# Antibody substitutions against an S4 domain protein

The target is an RNA-binding S4 domain-containing protein from Synechococcales, possibly a single domain of it: MAVRFELRPVAELALPAPRPQRDLHTVEASQRLDAVASAGFGLSRNRMATLIREGAVRINWKVVTSPSRELAVGERVQLEGRGELRVEGVSETKRGCWRIHLIRS

The starting antibody Fv, with heavy and light chains each numbered sequentially, is: VH: EVQLVESGGGLVQPGGSLRLSCAASGFDLEDKSIHWVRQAPGKGLEWVAYIFALIEFTSYADSVKGRFTISADTSKNTAYLQMNSLRAEDTAVYYCARMNKIRGNTFDYWGQGTLVTVSS VL: DIQMTQSPSSLSASVGDRVTITCRASQSIGNFLAWYQQKPGKAPKLLIYSASSLASGVPSRFSGSRSGTDFTLTISSLQPEDFATYYCQQGYKPSGPITFGQGTKVEIK

Here is the predicted structure of the unmutated complex.
């Protein structure tokens, strides 16, 4: 937040409270939405695919219905009623899998 | 054919309890968000409660929190609304409705409603 | 909570008239706006989803539009079966709170 010299009501300048955050690390064969979100939200991959196809999942607040949509660093995944994952980092492992750092909030 | 059928409405005294049922057919209730929406006589529509069984999540309007509980029995493809500590202002026709999240979080299917009358 | 201010509360119109009903959202809801028709003793029926998309089986005389947080339902040529009460609904969060406009009763003149 930038510091300001002008007078404003406190409510207009108040920052929202940070949501509780959790670091998660997972290794997946791909960066597919169904795989990464399954790991991040702690749901079976089959349930996650159903949720995606039913419109319960957004990437950067837009509904995404393709379980195979690949995630990139900086993207935020919202699941109805379960909060948000942010893709913080992605790196390839020796065996050709992907190590993915998620922030769950 | 998608269908929702409410039941369990009736006359009850203030402070009493009633359980409504919403029997679904033509789709798996577990996979959809099910909502209860009520309408007092001569009044508008008021959202009451929501359940999404697949993620085990529920939410409630402030007017009913602590008094009403929404639940589902996926083996019977049925949702329920347990209403406790009923008040005169809870008098309404109660609808269950299925949400279509791909079409803008709209209610694409409604039951025909069940009347709850809370009166001395 | 997101408030939906619907106007007018009622109107009288003749068969063939063009009818316009408006809803204003108290904050941005994108296109998460639906319009319903309700006749006495019946459940609401979806007319318009996503602000402007016509639901299956709904006559083309019904249309919806959006300008910012202002939403409009238009009936281009009112028919006898269109005398009913109309509601808008915001669905910004699927888990709610879901809110409806207070309704517009369209009556025969």
């Amino acid at each position: 937040m930038a510091v300001r010299f002008e007078l404003r009501p406190v409510a207009e300048l108040a920052l929202p409270a940070p949501r509780p955050q959790r670091d998660l690390h997972t290794v997946e064969a791909s960066q597919r939405l169904d795989a990464v979100a399954s790991a991040g939200f702690g749901l079976s991959r089959n349930r996650m695919a159903t949720l995606i196809r039913e419109g319960a999942v957004r990437i950067n607040w837009k509904v995404v219905t393709s379980p195979s949509r690949e995630l990139a660093v900086g993207e935020r995944v919202q699941l109805e009623g379960r909060g948000e994952l942010r893709v913080e980092g992605v790196s390839e492992t020796k065996r050709g899998c992907w190590r993915i750092h998620l922030i769950r909030s | 054919e998608v269908q929702l059928v409410e039941s369990g409405g009736g006359l009850v005294q203030p402070g009493g309890s009633l359980r409504l049922s919403c029997a679904a057919s033509g789709f798996d209730l577990e996979d959809k968000s099910i909502h209860w929406v009520r309408q007092a006589p001569g009044k508008g529509l008021e959202w009451v409660a929501y359940i999404f069984a697949l993620i085990e999540f529920t939410s409630y309007a402030d007017s009913v929190k602590g008094r009403f509980t929404i639940s589902a029995d996926t083996s019977k493809n049925t949702a329920y609304l347990q209403m406790n500590s009923l008040r005169a202002e809870d008098t309404a026709v109660y609808y269950c409705a299925r949400m279509n999240k791909i079409r803008g979080n709209t209610f694409d299917y409604w039951g025909q409603g069940t009347l709850v009358t809370v009166s001395s | 909570d997101i408030q939906m201010t619907q106007s007018p509360s009622s109107l009288s119109a003749s068969v063939g008239d063009r009818v316009t009903i408006t809803c204003r959202a108290s904050q941005s809801i994108g296109n998460f706006l639906a319009w319903y028709q309700q006749k006495p003793g019946k459940a609401p029926k979806l007319l318009i989803y996503s602000a402007s998309s016509l639901a299956s089986g709904v006559p083309s005389r019904f249309s919806g539009s959006r300008s910012g947080t202002d939403f409009t339902l238009t009936i281009s040529s009112l028919q006898p079966e269109d005398f009913a009460t109309y509601y808008c609904q915001q669905g910004y969060k699927p888990s709610g709170p879901i809110t409806f406009g207070q309704g517009t009763k369209v009556e025969i003149k």

All structures and binding effects described here are computed, not measured.

## Round 1: heavy D31E

Heavy D31, in CDR-H1, rests against T50 on a target helix. With glutamate in its place, predicted affinity rises, and this becomes the working design. The longer side chain keeps the T50 contact but brings its negative charge near target E54. That would ordinarily be unfavorable, so the contacts do not explain the gain.

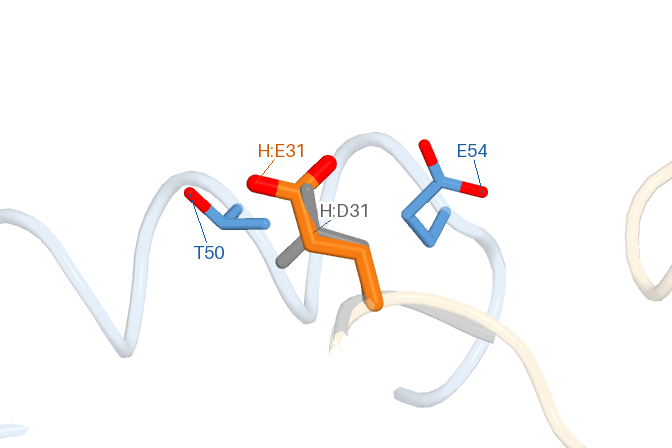
Heavy D31E near target T50 and E54, with the old side chain in gray, the new one in orange and target residues in blue. Only one of the repeated predictions is pictured each time, with dashes for its possible hydrogen bonds; the description keeps to bonds found in a majority of the models.

## Round 2: heavy I55T

Heavy I55, in CDR-H2, lies against target L51 and E80 and makes a backbone hydrogen bond to target R82. The modelled interaction gets much weaker, and the substitution is dropped. No reliable pose emerges. Threonine keeps isoleucine's branching but is smaller and polar, so it probably covers the hydrophobic L51 poorly.

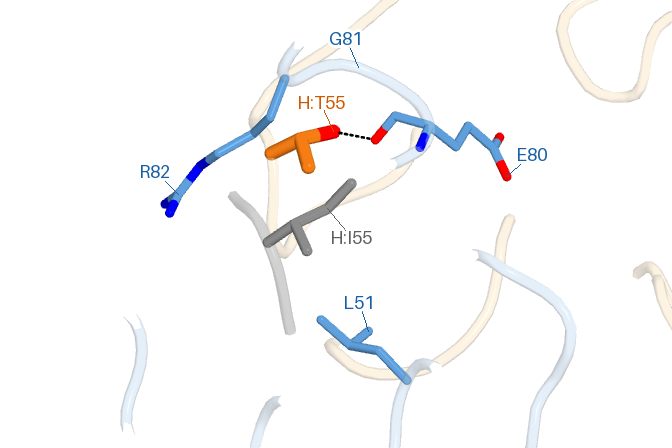
Heavy I55T with target L51, E80, G81 and R82.

## Round 3: light F32W

Light F32, in CDR-L1, only grazes R58 on a target strand. Tryptophan makes the modelled interaction stronger and joins heavy E31 in the working design. The larger ring now lies against R58. Arginine's flat, charged end pairs well with aromatic faces, and the broader surface likely accounts for the gain.

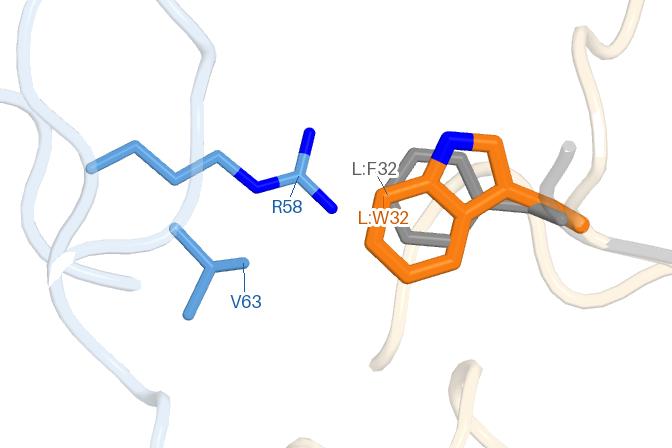
Light F32W beside target R58 and V63.

## Round 4: heavy Y50A

Heavy Y50, in CDR-H2, presses against E80 in a target loop and hydrogen bonds to it. Predicted affinity falls sharply, so tyrosine stays. Alanine makes no lasting contact with the target, the pose shifts, and heavy I55 also leaves E80. Both ring and hydroxyl are gone, and either or both may matter for holding this glutamate.

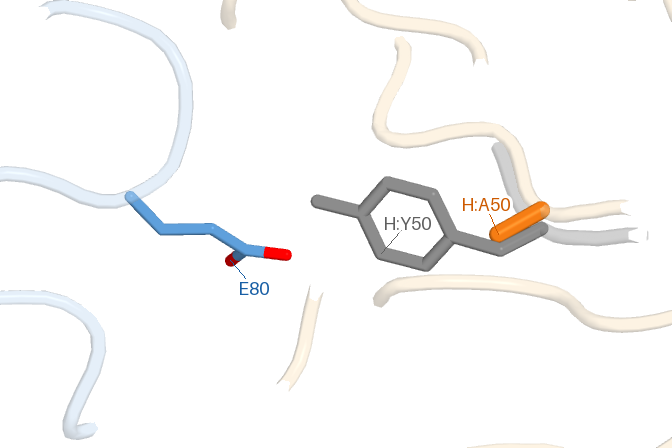
Heavy Y50A and target E80.

## Round 5: heavy F57V

Heavy F57, in CDR-H2, covers G81 in the same target loop. The modelled interaction gets weaker with valine, which is not kept. V57 still reaches G81, but the binder shifts and heavy I55 loses touch with target E80. Glycine leaves the backbone exposed, and a flat ring probably lies on it better than a small branched group does.

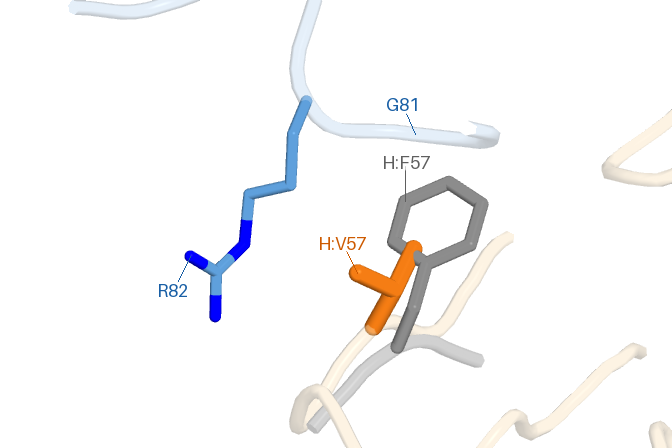
Heavy F57V next to target G81 and R82.

## Round 6: heavy S33R

Heavy S33, in CDR-H1, makes only marginal contact with target E80 in the working design. Arginine brings a large fall in predicted affinity and is discarded. The complex has no dependable pose. Although a positive charge might seem to suit E80, heavy Y50 and K101 already engage it, and there may be no room for a long side chain.

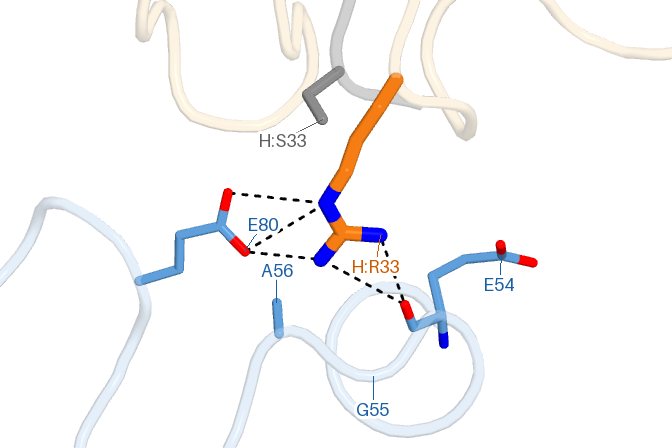
Heavy S33R among target E54, G55, A56 and E80.

## Round 7: heavy K32R

Heavy K32, in CDR-H1, lies along E54 of the target helix and forms a salt bridge with it. The modelled interaction gets far weaker, and lysine is retained. Arginine preserves both the packing and the salt bridge, but the pose moves. The contacts alone do not explain so large a loss; perhaps the bulkier tip can pair with E54 only by displacing the binder.

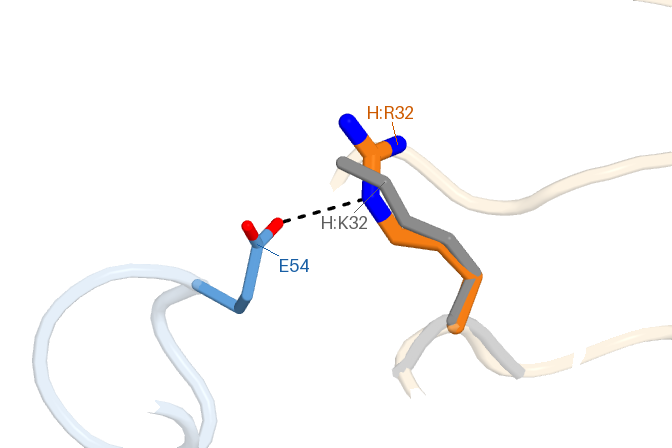
Heavy K32R opposite target E54.

## Round 8: heavy F52N + heavy E56D

In CDR-H2, heavy F52 sits against target L51, A56 and E80, while heavy E56 has no consistent target contact. Predicted affinity falls, and neither substitution is carried forward.

N52 only brushes target L51 and E54, and D56 remains out of contact. The pose shifts: heavy K101 takes over the salt bridge to E54 from heavy K32, and heavy I55 reaches target L43. Losing the ring from a largely hydrophobic patch is a plausible cause, but the two substitutions cannot be separated here.

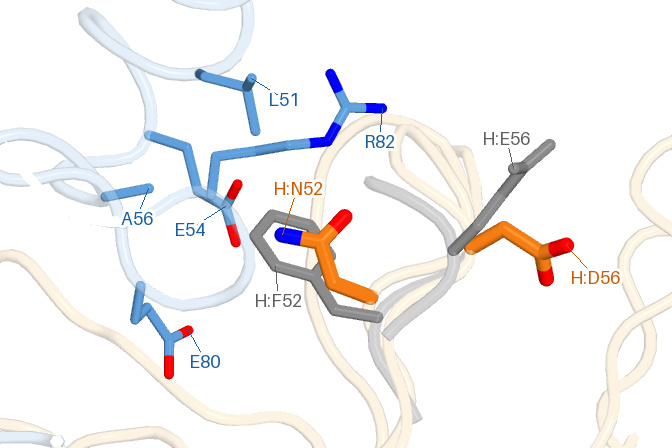
Heavy F52N + heavy E56D with target L51, E54, A56, E80 and R82.

## Round 9: heavy E56A

Heavy E56, which makes no steady contact with the target, now changes alone. Predicted affinity is essentially unchanged, and the working design keeps glutamate. Alanine does not engage the target either, which suggests this side chain contributes little. Heavy I55 loses its contact with target E80 here too, so that contact by itself seems a poor explanation for other losses.

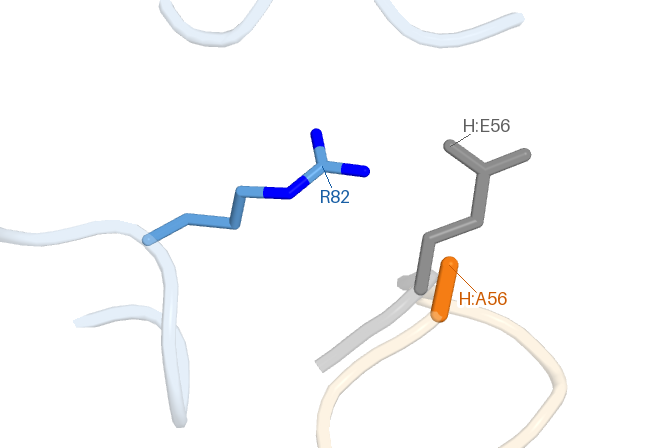
Heavy E56A near target R82.

## Round 10: heavy K101H

Heavy K101, in CDR-H3, touches target G55 and E80 and forms a salt bridge with E80. Histidine makes the modelled interaction weaker and is set aside. It keeps only the G55 contact. E80 also loses its hydrogen bond to heavy Y50 and its packing with heavy F52 and I55, while gaining a hydrogen bond from light S95. Shorter and mostly uncharged, histidine probably cannot hold E80 where these neighbors meet it.

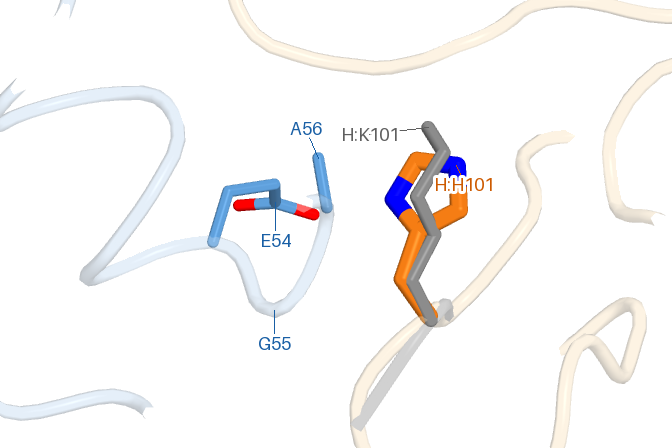
Heavy K101H with target E54, G55 and A56, the old binder laid onto the new pose.

## Round 11: heavy L54Y

Heavy L54, in CDR-H2, nestles against R47, T50 and L51 on the target helix. Predicted affinity falls steeply, and leucine remains. Tyrosine keeps R47 and L51 and adds a backbone hydrogen bond to R47, but it loses T50, and heavy I55 leaves target E80. The long, rigid ring seems to fit this surface less well than a compact aliphatic group.

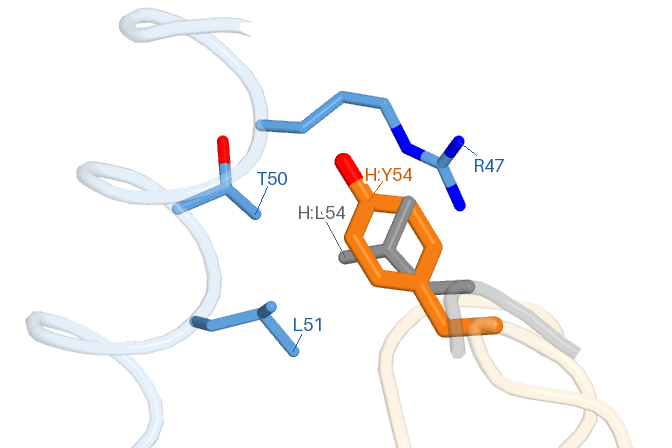
Heavy L54Y against target R47, T50 and L51.

## Round 12: heavy F52L + heavy L54I

Heavy F52 contacts target L51, A56 and E80, and heavy L54 contacts target R47, T50 and L51. Together the substitutions make the modelled interaction weaker, so the pair is dropped.

L52 retains only E80. I54 loses T50 but gains a backbone hydrogen bond to R47. Heavy E30 also forms a salt bridge with R47, and heavy I55 moves from target E80 to G81. The new polar contacts apparently do not repay the lost packing, although neither substitution can be blamed individually.

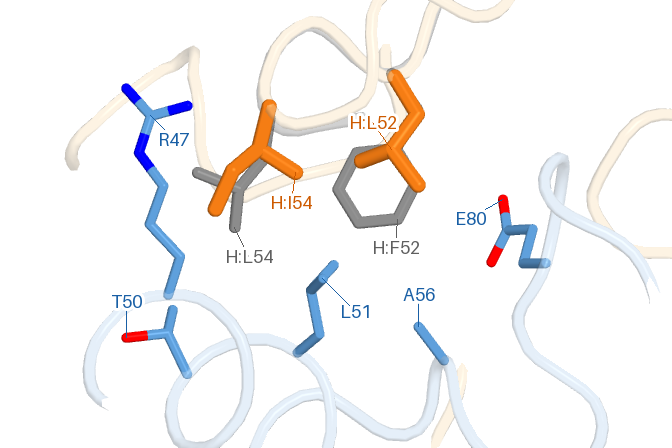
Heavy F52L + heavy L54I with target R47, T50, L51, A56 and E80.

## Round 13: heavy I55L + light S95G

Heavy I55 touches target L51, E80 and R82, with a backbone hydrogen bond to R82. Light S95, in CDR-L3, just grazes target E80. Predicted affinity falls, and both original residues stay.

L55 lies against target L51 and L79 and loses the hydrogen bond, while heavy F57 picks up contact with R82. G95 still only grazes E80. Leucine's different branching may pull CDR-H2 out of line with the target strand, but glycine's flexibility could also contribute.

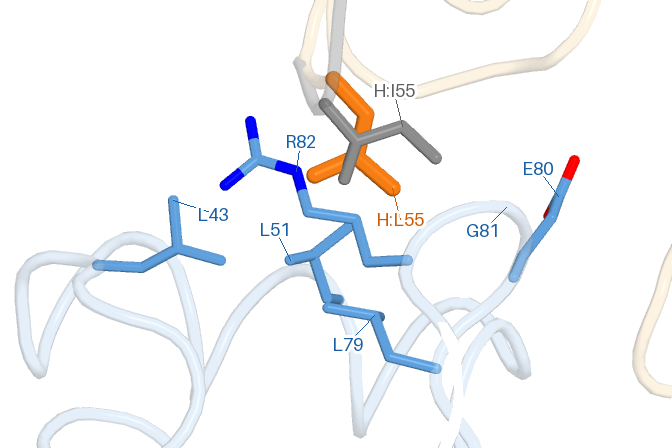
Heavy I55L with target L43, L51, L79, E80, G81 and R82.

## Round 14: heavy F57P

Heavy F57, the ring over target G81, is replaced by proline. The modelled interaction gets much weaker, and the working design stands. P57 still touches G81, but the pose shifts, heavy L54 loses target T50, and heavy I55 trades target E80 for L43. Like valine, proline lacks a flat face; its constrained backbone may also distort CDR-H2, which would fit the larger loss.

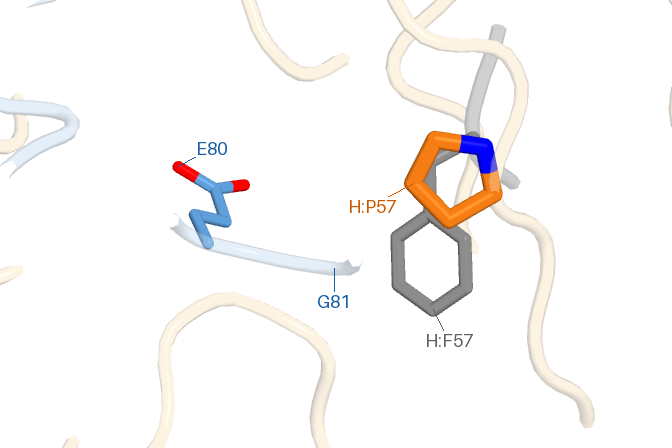
Heavy F57P beside target E80 and G81.

## Round 15: heavy L54A

Heavy L54 spans target R47, T50 and L51. Trimming it to alanine causes a large fall in predicted affinity, and the substitution is not kept. No trustworthy pose is found. A methyl group is presumably too small to cover this part of the helix. Taken with the tyrosine result, this points to a need for a medium-sized hydrophobic side chain.

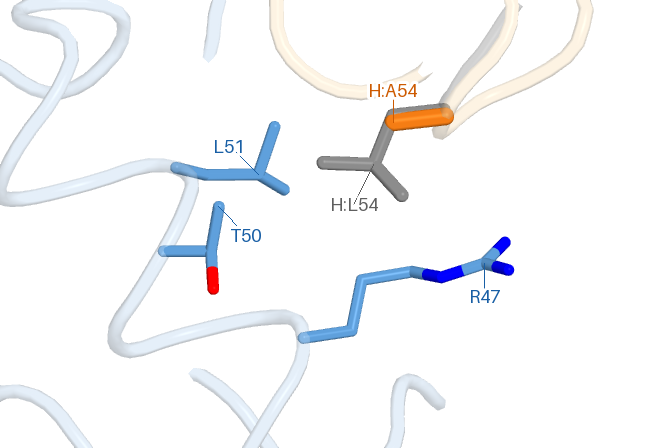
Heavy L54A facing target R47, T50 and L51.

## Round 16: heavy L54I + light P94I

Heavy L54 rests on target R47, T50 and L51, and light P94, in CDR-L3, rests on target E80. Predicted affinity rises, and both substitutions enter the working design.

I54 keeps leucine's contacts, including the one with T50 that it lacked in round 12. Light I94 keeps E80 and extends to target R58 and Q78. The pose shifts, heavy I55 moves from E80 to target G81, and light S95 hydrogen bonds to the G81 backbone. Broader packing by the light chain is a plausible reason, but neither substitution is tested alone.

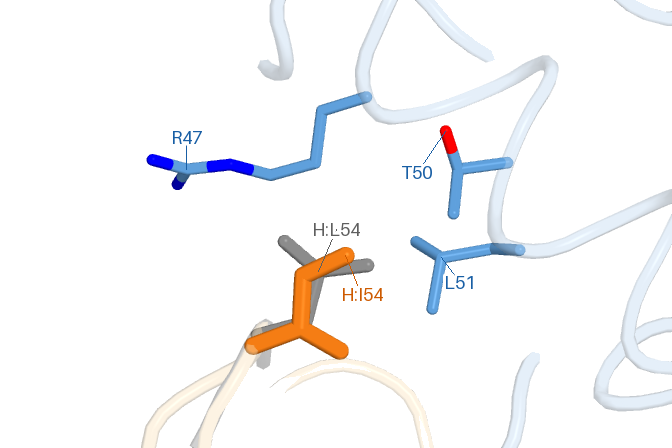
Heavy L54I with target R47, T50 and L51.

## Round 17: heavy I102L

Heavy I102, in CDR-H3, contacts target E54 and T65. The modelled interaction is about as strong with leucine, and isoleucine is kept. L102 stays on E54 but loses T65, which suggests that the T65 contact adds little.

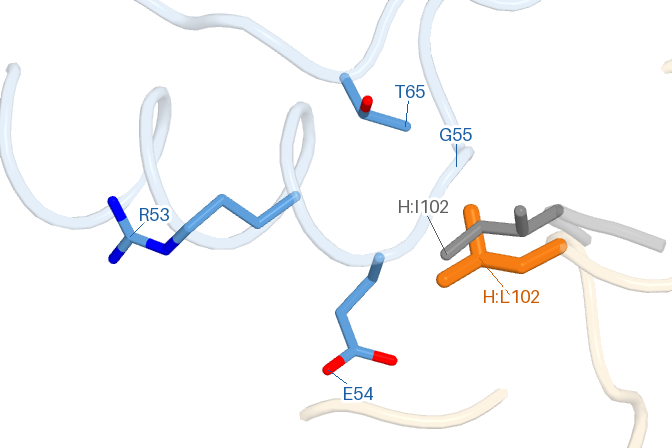
Heavy I102L near target R53, E54, G55 and T65.

## The final design

The best design comes from round 16 and carries heavy D31E + heavy L54I + light F32W + light P94I. Its predicted affinity is far higher than that of the starting antibody, and its interface is modelled with confidence.

Its sequence is: VH: EVQLVESGGGLVQPGGSLRLSCAASGFDLEEKSIHWVRQAPGKGLEWVAYIFAIIEFTSYADSVKGRFTISADTSKNTAYLQMNSLRAEDTAVYYCARMNKIRGNTFDYWGQGTLVTVSS VL: DIQMTQSPSSLSASVGDRVTITCRASQSIGNWLAWYQQKPGKAPKLLIYSASSLASGVPSRFSGSRSGTDFTLTISSLQPEDFATYYCQQGYKISGPITFGQGTKVEIK

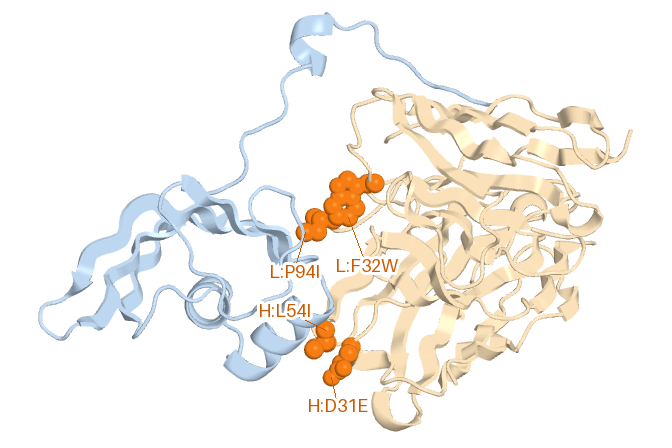
The whole final complex, with the target in pale blue, the binder in pale orange and side chains that differ from the start as orange spheres.

## What this target wants from a binder

The predictions favor surrounding target E80 with a tyrosine at heavy 50, a lysine at heavy 101 and a small serine at heavy 33. On the target helix, they favor lysine at heavy 32 opposite E54, glutamate over aspartate at heavy 31 beside T50, and leucine or isoleucine at heavy 54 across R47, T50 and L51.

The best models also keep isoleucine at heavy 55, between target L51 and R82, and phenylalanines at heavy 52 and 57, covering target L51 and A56 and target G81, respectively. The evidence for heavy 52 comes only from paired substitutions. On the light chain, the predictions favor tryptophan at 32 against target R58. Isoleucine at light 94, reaching target R58, Q78 and E80, is favored together with heavy I54.

They disfavor shrinking the aromatic side chains, making heavy 55 polar, putting alanine or tyrosine at heavy 54, and placing proline at heavy 57. Matching charge is not enough, since arginine at heavy 32 or 33 sharply lowers predicted affinity despite the nearby target glutamates. Heavy 56 and 102 appear more tolerant, at least of alanine and leucine, respectively.